Target: uridine phosphorylase from *Bacteroides pyogenes*. The binder is a nanobody, and both chains are numbered sequentially as shown.

Target sequence: MPQNYIAMKKYFPSSELIINEDGSVFHLHLKPEMLADKVILVGDPGRVALVASHFENKECEVESREFKTITGTYKGKRITVVSTGIGCDNIDIVVNELDALANIDFGTREEKENFRQLELVRIGTCGGCNPTLR

Starting nanobody, the first template: QVQLQESGGGLVQAGGSLRLSCVASGRTVSRLFMVWFRQAPGKERKFVAAIHRGRIKYAESVKGRFTISRDNAKNTVHLQMNSLKPEDTAVYYCHSYRSYYSPHYWGKGTQVTVSS

This is the structural model for those sequences.
């Protein structure tokens, strides 16, 4: 795509992106303002609580089945920790929803002009899969 | 590369029930967002229900009356519609995709008509 032309923003109607009535994503139940740019992925909710026990301040805590999220501050840096659950399909769910949270304006349903660069660090084991981020 | 075929529509009296089916080919339904939409004449297409990886969402207008389910062995998604009202009259569409930015597929729709 030419770098010097202004393209129309891609729009994601409800047929393309499901947003819950409370403004959160389908599986994680996160809203865009809850997500830090630095994200730690762990295997289960117990490990989320363990990682977050080191946080200086907790902004929010959300749990939906295997997906638990805590955002807070560690050594002056804003960090989100998210549990993925088990398997490649679960990892894909988390990565896809984090991508939407970072790069879609949930009020207009349009891609943002400037994509957020999420820093993902995965702690623990997950057999044979890699997170996919756009 | 996903083909969707809806069935089970028809004419029913208010208070009755219908069961819609959407058979998918090309990919397994267990990995896809499988969504029902409906469109009344002259109206926009509206969300009804979705299932993805064991998680289910309903439009408020159908909660408690409609049930979405998945039969992985038959690669089929169902919409059980109970306590039907004239307001439920619409063409019901099966819709499918892997992720929000991937290709999206639609069936041709099946007519549901609820008479009072």
């Amino acid at each position: 795509m030419p770098q010097n032309y202004i393209a129309m923003k891609k729009y994601f109607p409800s047929s393309e992106l499901i947003i819950n009535e409370d403004g959160s994503v389908f599986h994680l139940h996160l809203k865009p303002e809850m997500l830090a740019d630095k994200v730690i992925l762990v295997g289960d909710p117990g490990r989320v609580a363990l990682v977050a026990s080191h946080f200086e301040n907790k902004e929010c805590e959300v749990e939906s089945r295997e997906f638990k999220t805590i955002t807070g501050t560690y050594k002056g840096k804003r960090i989100t920790v998210v549990s993925t659950g088990i398997g490649c399909d679960n990892i894909d769910i988390v990565v896809n929803e984090l991508d939407a949270l970072a790069n879609i304006d949930f009020g207009t349903r349009e891609e943002k002009e400037n994509f957020r660069q999420l820093e993902l660090v995965r702690i623990g084991t997950c057999g044979g899969c890699n997170p996919t981020l756009r | 590369q996903v083909q969707l075929q809806e069935s089970g529509g028809g004419l029913v009296q208010a208070g009755g029930s219908l069961r819609l089916s959407c058979v998918a080919s090309g990919r397994t339904v267990s990995r896809l967002f499988m969504v029902w939409f409906r469109q009344a004449p002259g109206k926009e297409r509206k969300f009804v229900a979705a299932i993805h990886r064991g998680r289910i969402k309903y439009a408020e207008s159908v909660k408690g009356r409609f049930t979405i389910s998945r039969d992985n062995a038959k690669n089929t998604v169902h919409l059980q519609m109970n306590s039907l009202k004239p307001e439920d009259t619409a063409v019901y569409y099966c819709h499918s995709y892997r992720s929000y930015y991937s290709p999206h597929y639609w069936g041709k729709g099946t007519q549901v008509t609820v008479s009072s």

Everything reported below, structures and outcomes alike, came out of computation; none of it was measured in a laboratory.

## Trial 1: S99K

The first swap put a lysine at binder position 99, in CDR3. In the template, S99 only grazed the target's N96. The variant ranked about level with the template, which therefore stayed in place. K99 was modelled in a salt bridge with the target's D92 and packed against N96, while the neighboring Y101 lost its hydrogen bond to N96. The new charge pairing and the lost hydrogen bond may have roughly offset each other.

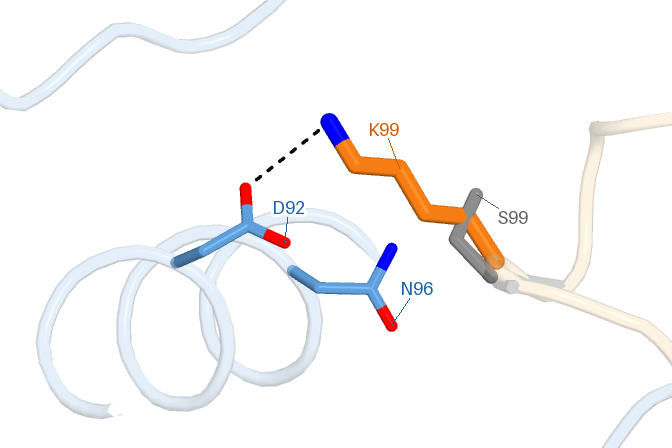
S99K, with the old side chain in gray, the new one in orange and the target's D92 and N96 in blue. Only one of the repeated predictions is pictured each time, with dashes for its possible hydrogen bonds; only those that persist from model to model count as bonds in the text.

## Trial 2: H52Y

Position 52 lies in CDR2. There the template's H52 packed against the target's F26 and I93 and hydrogen-bonded to H27. Replacing it with tyrosine was predicted to impair binding severely, and the template was kept. The model gave no reliable placement for Y52, so there are no new contacts to read. One possibility is that the bulkier tyrosine did not fit the space that histidine filled between F26, H27 and I93.

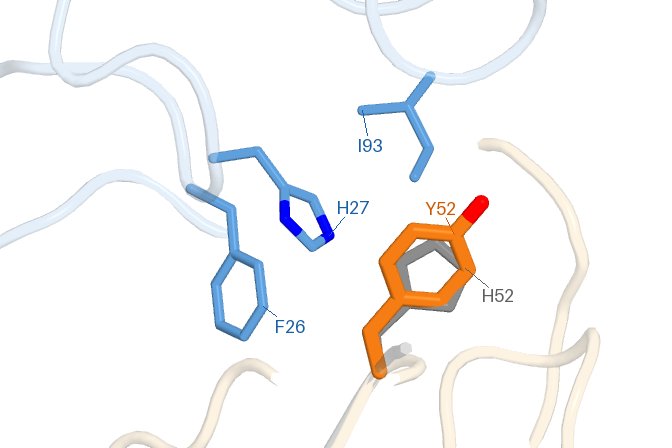
H52Y laid onto the earlier design's pose, with the target's F26, H27 and I93.

## Trial 3: F33I

F33, in CDR1, packed against I18 and F26 of the target. The swap to isoleucine kept the residue nonpolar but removed its aromatic ring. This variant ranked far lower than the template, which was retained. Its pose was too uncertain to show what I33 touched. The drop suggests that greasiness alone was not enough here, and that the larger, flat ring mattered beside F26.

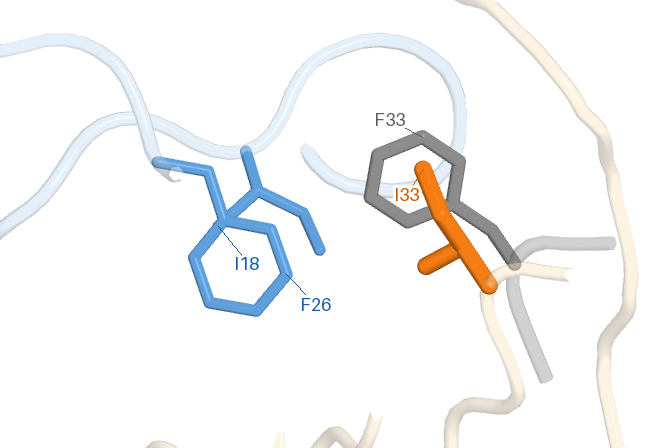
F33I, with the target's I18 and F26.

## Trial 4: R98F

In CDR3, R98 made only light contact with the target's D92. Phenylalanine took its place, exchanging a positive charge for an uncharged aromatic ring. The swap was expected to reduce affinity, and the template did not change. No dependable pose came with it, so the contacts cannot explain the result directly. A likely reason is the loss of a positive charge close to the acidic D92.

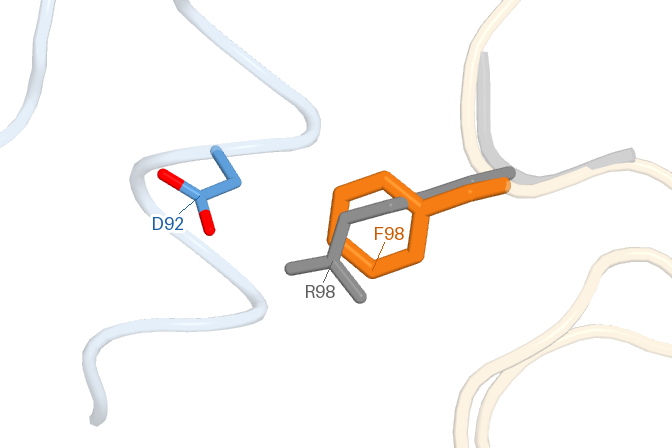
R98F, with the target's D92.

## Trial 5: R53Y

R53, in CDR2, formed a salt bridge with the target's D89 and packed against both D89 and I93. The swap replaced this arginine with tyrosine. It was predicted to improve binding, and the variant became the new template. Y53 packed against the same two residues and held D89 through a hydrogen bond instead of a salt bridge. Tyrosine may suit this mixed spot because its ring can rest on I93 while its hydroxyl still offers D89 a polar partner.

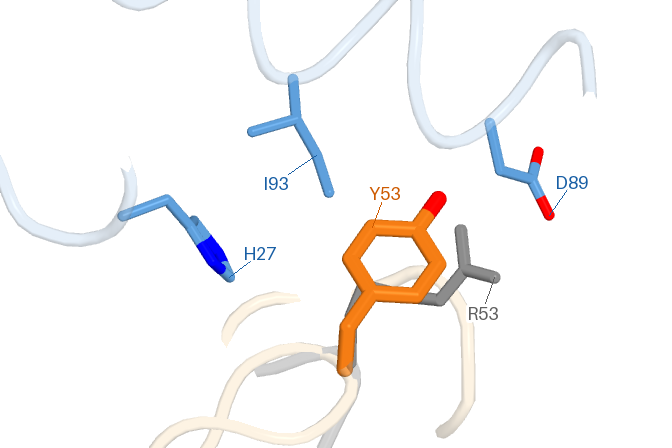
R53Y, with the target's H27, D89 and I93.

## Trial 6: Y53D, K57R, Y58F

Three CDR2 residues were swapped together. Y53 had its hydrogen bond to D89 and its packing on D89 and I93; K57 packed on I18 and F26 and hydrogen-bonded to the backbone of I19; Y58 just brushed E21. The combination ranked far below the template, which stayed. D53 kept only I93 and sat near the target's E66, a like charge. R57 turned to N20 while still packing on F26, and F58 had no lasting contact. R55 gained a salt bridge with E66 but gave up its hydrogen bonds to H29 and S64. An acidic residue facing acidic E66 is a plausible problem, though the trial cannot separate the three swaps.

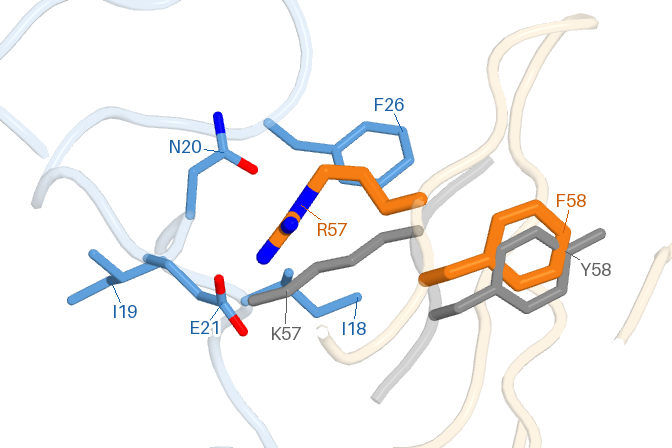
K57R and Y58F, with the target's I18, I19, N20, E21 and F26.

## Trial 7: Y97F, H104G

Two CDR3 swaps came next. Y97 had lain lightly against S15, E16, L17 and I18, while H104 hydrogen-bonded to the backbone of S15 and packed on E16. The pair was expected to enhance affinity, and the double variant became the template. F97 packed more firmly on S15, E16 and I18, whereas G104 kept no steady contact. The less polar F97 may have settled better against I18, but the two swaps were never tested apart, so the gain cannot be assigned to either.

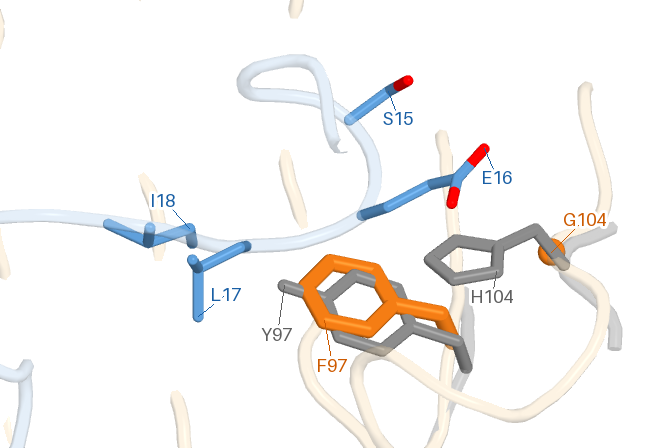
Y97F and H104G, with the target's S15, E16, L17 and I18.

## Trial 8: R55W, Y101F

R55, in CDR2, packed on F26, H27 and R65 and hydrogen-bonded to H29 and S64. Y101, in CDR3, hydrogen-bonded to N96 and packed on N96 and R134. Both were swapped for aromatic residues without a charge or a hydroxyl. Together they were predicted to impair binding by a wide margin, leaving the template as it was. W55 packed widely, on F26, H27, S64, R65 and F67, and F101 moved onto F12, D99, A100 and I104. Even so, the hydrogen bonds of both old side chains were gone, and Y100 lost its own to D99. Added packing perhaps did not repay those polar losses; which swap did more harm is unknown.

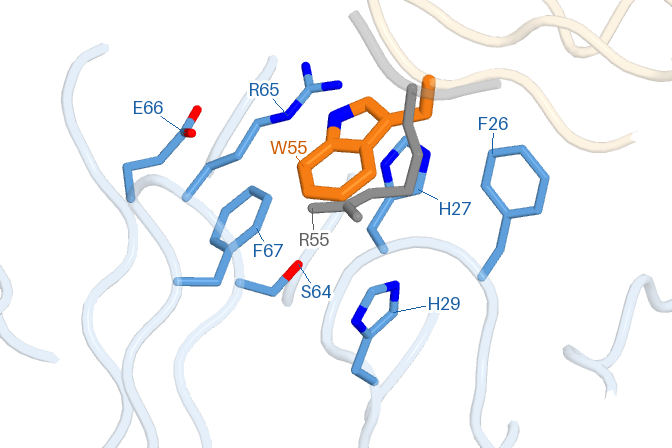
R55W, with the target's F26, H27, H29, S64, R65, E66 and F67.

## Trial 9: H52W, I56M, H95T

This trial combined two CDR2 swaps with one in CDR3. H52 packed on F26 and H27 and hydrogen-bonded to H27; I56 only skimmed F26; H95 packed on S15 and hydrogen-bonded to its backbone. The triple variant ranked far lower, and the template held. None of the three new side chains could be placed with confidence. Tryptophan is much larger than histidine and may have crowded position 52, but the other swaps could have contributed.

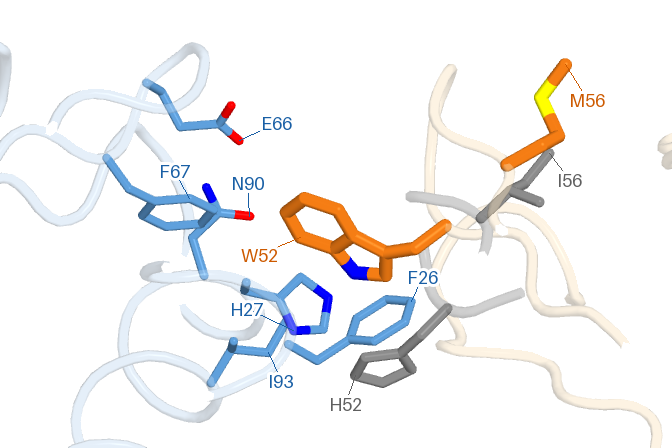
H52W and I56M, with the target's F26, H27, E66, F67, N90 and I93.

## Trial 10: S99K

The lysine swap at position 99 returned, now on a template carrying Y53, F97 and G104. S99 again made only faint contact, this time with E16 and N96. In this setting the variant ranked higher than the template and replaced it. K99 packed on N96, and its surroundings shifted: K57 packed on N20, Y101 reached F12, and the backbone of Y100 hydrogen-bonded to N96. Y100 lost its packing on F12 and its hydrogen bond to D99, and R55 lost its hydrogen bond to H29. A positive charge near acidic D92 is a reasonable attraction, but the contacts do not settle why the swap helped here and not earlier.

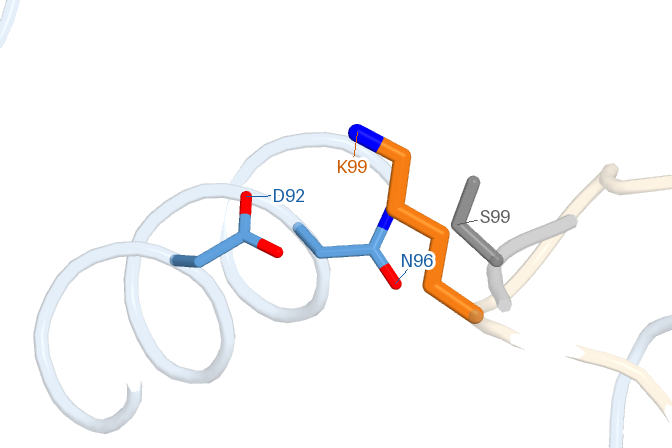
S99K on the later template, with the target's D92 and N96.

## Trial 11: R31Y, A59I, Y101R

Three swaps were made at once. R31, in CDR1, held a salt bridge with D89, and A59, in CDR2, barely met E21. Y101 packed on F12, A100 and I104, with hydrogen bonds to D99 and to the backbones of E16 and A100. The set was predicted to improve binding, and it became the template. Y31 and I59 made no steady contact with the target. R101 packed on F12 and formed salt bridges with D99 and E111, while Y100 regained its packing on F12 and its hydrogen bond to D99. An arginine between two acidic residues is the likeliest source of the gain, though the other two swaps were not isolated.

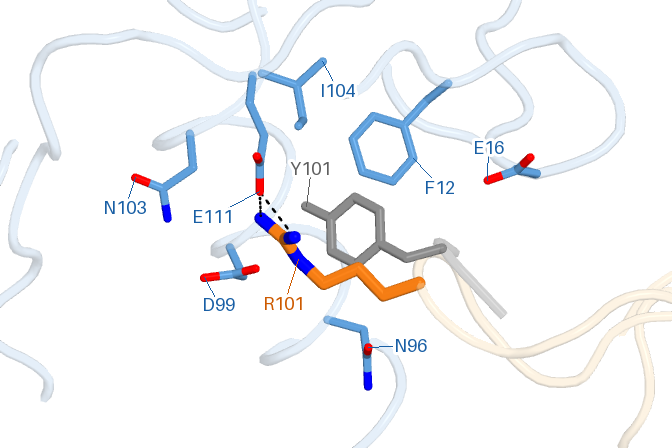
Y101R, with the target's F12, E16, N96, D99, N103, I104 and E111.

## Trial 12: F97V

F97 packed on S15, E16 and I18. Valine, smaller and not aromatic, took its place. The swap was expected to reduce affinity greatly, so the template was unchanged. V97 merely touched E16 and I18, and the effects spread: R98 and K99 both lost their salt bridges with D92, and H52 shifted from F26 to I93. The smaller side chain probably left this part of CDR3 poorly anchored.

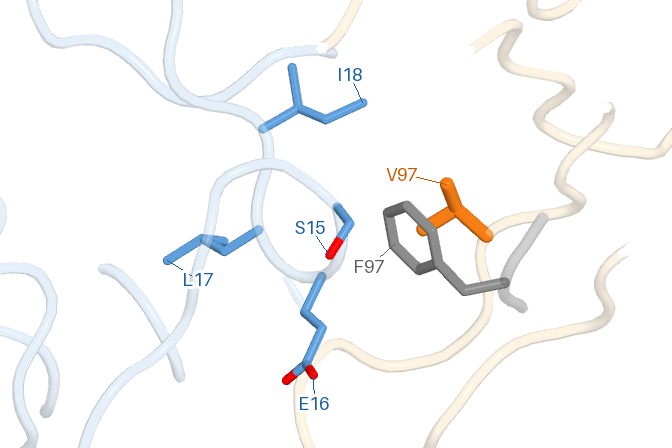
F97V, with the target's S15, E16, L17 and I18.

## Trial 13: F33D

Position 33 was revisited, with F33 still packed on I18 and F26. This time the swap brought in aspartate, small and negatively charged. The variant ranked far lower, and the template stood. No trustworthy pose was available for D33. A charged group is a poor match for nonpolar I18 and F26, which would account for the drop.

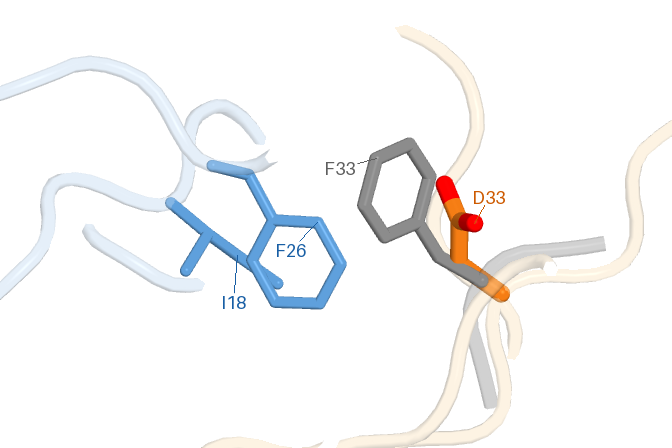
F33D laid onto the earlier design's pose, with the target's I18 and F26.

## Trial 14: I56L

I56, in CDR2, touched F26 only lightly. Leucine is a close relative of the same size. The swap left the predicted ranking essentially where it was, and the template was kept. L56 touched F26 just as lightly, although Y53 lost its hydrogen bond to D89 in this model. So similar a side chain at so slight a contact would be expected to change little.

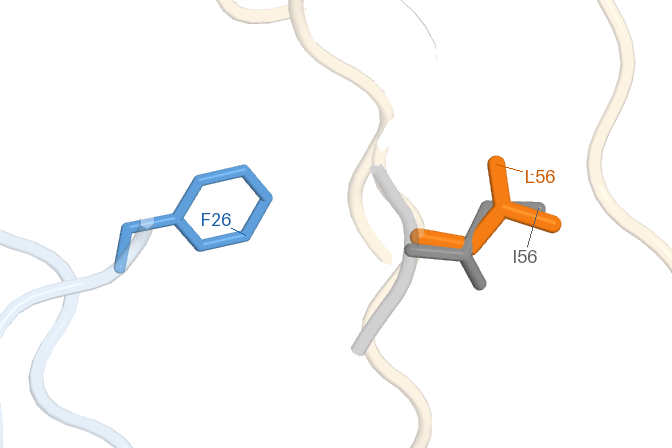
I56L, with the target's F26.

## Trial 15: K57Y

K57 hydrogen-bonded to the backbone of I19 and packed on N20 and F26. Tyrosine replaced it, trading a charge for an aromatic ring. No real change in binding was predicted, and the template remained. Y57 packed on I18, N20, E21 and F26 and hydrogen-bonded to the backbone of E21, while R55 no longer packed on R65. Both side chains combine a nonpolar stretch with a polar end, which may be why either could serve.

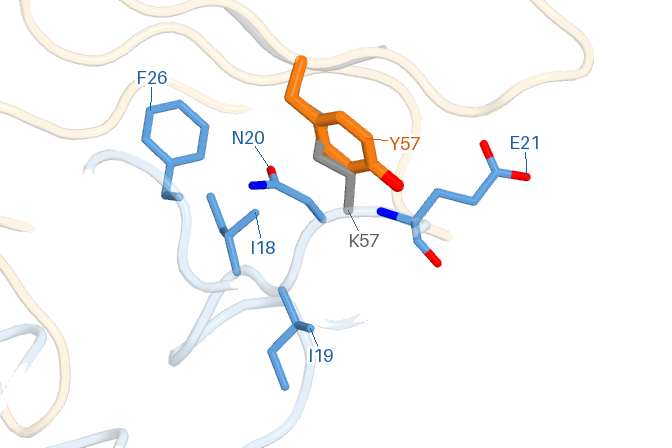
K57Y, with the target's I18, I19, N20, E21 and F26.

## Trial 16: A50N

A50, in CDR2, sat close to I18 and F26 with only marginal contact. The swap introduced asparagine, which is larger and polar. It was predicted to impair binding severely, and the template was not replaced. N50 did pack on I18 and F26, but H52 and K57 both lost their packing on F26, and K57 also left N20. The bigger side chain seems to have taken room its neighbors needed.

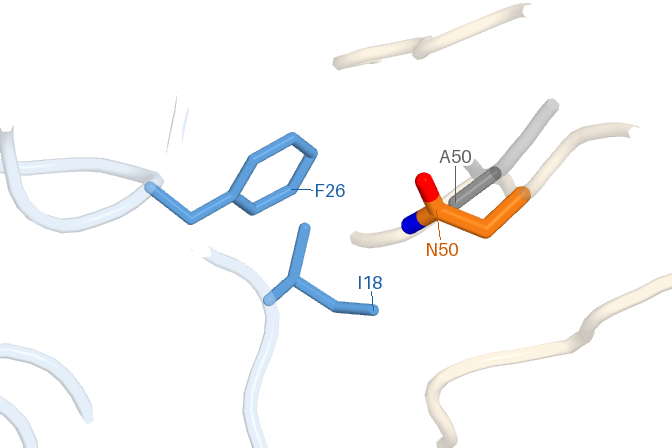
A50N, with the target's I18 and F26.

## The best design

The template from trial 11 remained the best overall and was predicted to bind far better than the starting nanobody. It carries R31Y, R53Y, A59I, Y97F, S99K, Y101R and H104G.

Final nanobody: QVQLQESGGGLVQAGGSLRLSCVASGRTVSYLFMVWFRQAPGKERKFVAAIHYGRIKYIESVKGRFTISRDNAKNTVHLQMNSLKPEDTAVYYCHSFRKYRSPGYWGKGTQVTVSS

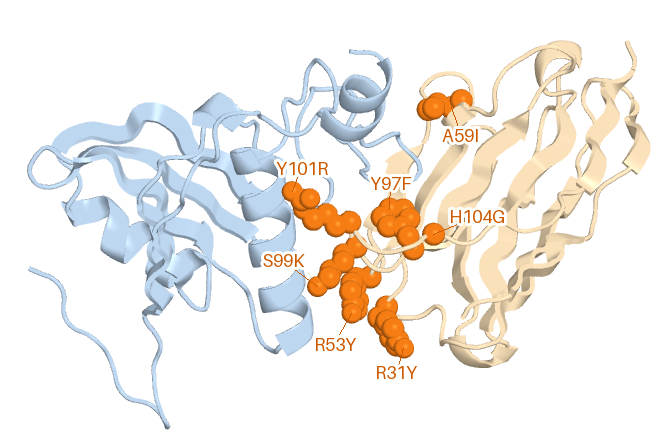
The whole final complex, with the target in pale blue, the binder in pale orange, and the side chains that differ from the start as orange spheres.

## What this target wants from a binder

The predictions favor an aromatic side chain at binder position 33, against the target's I18 and F26; isoleucine and aspartate both fell far behind. Position 50 beside it is best kept small. Position 52 favors histidine, which reaches F26 and H27: tyrosine alone failed, and tryptophan failed in a group.

Position 97 wants a full aromatic ring on S15, E16 and I18, since valine was much worse. Tyrosine served in the early templates, and phenylalanine arrived in a favorable pair.

The target's acidic residues reward complementary partners. Arginine at 98 and lysine at 99 face D92, although the lysine helped only in the later template. Arginine at 101 pairs with D99 and E111, but its benefit was seen only alongside other swaps. At 53, tyrosine outranked arginine near D89 and I93, so a positive charge is not always the better answer to an acid.

Positions 56 and 57 look more forgiving: leucine matched isoleucine at 56, and tyrosine matched lysine at 57. Keeping R55 and H95 seems prudent, though their replacements failed only in combinations.

What to avoid, on these predictions, is a polar or charged residue against I18 and F26, extra bulk at 50 or 52, and a shrunken side chain at 97. An acidic residue at 53, near E66, is also suspect, with the caution that it was tried only in a group.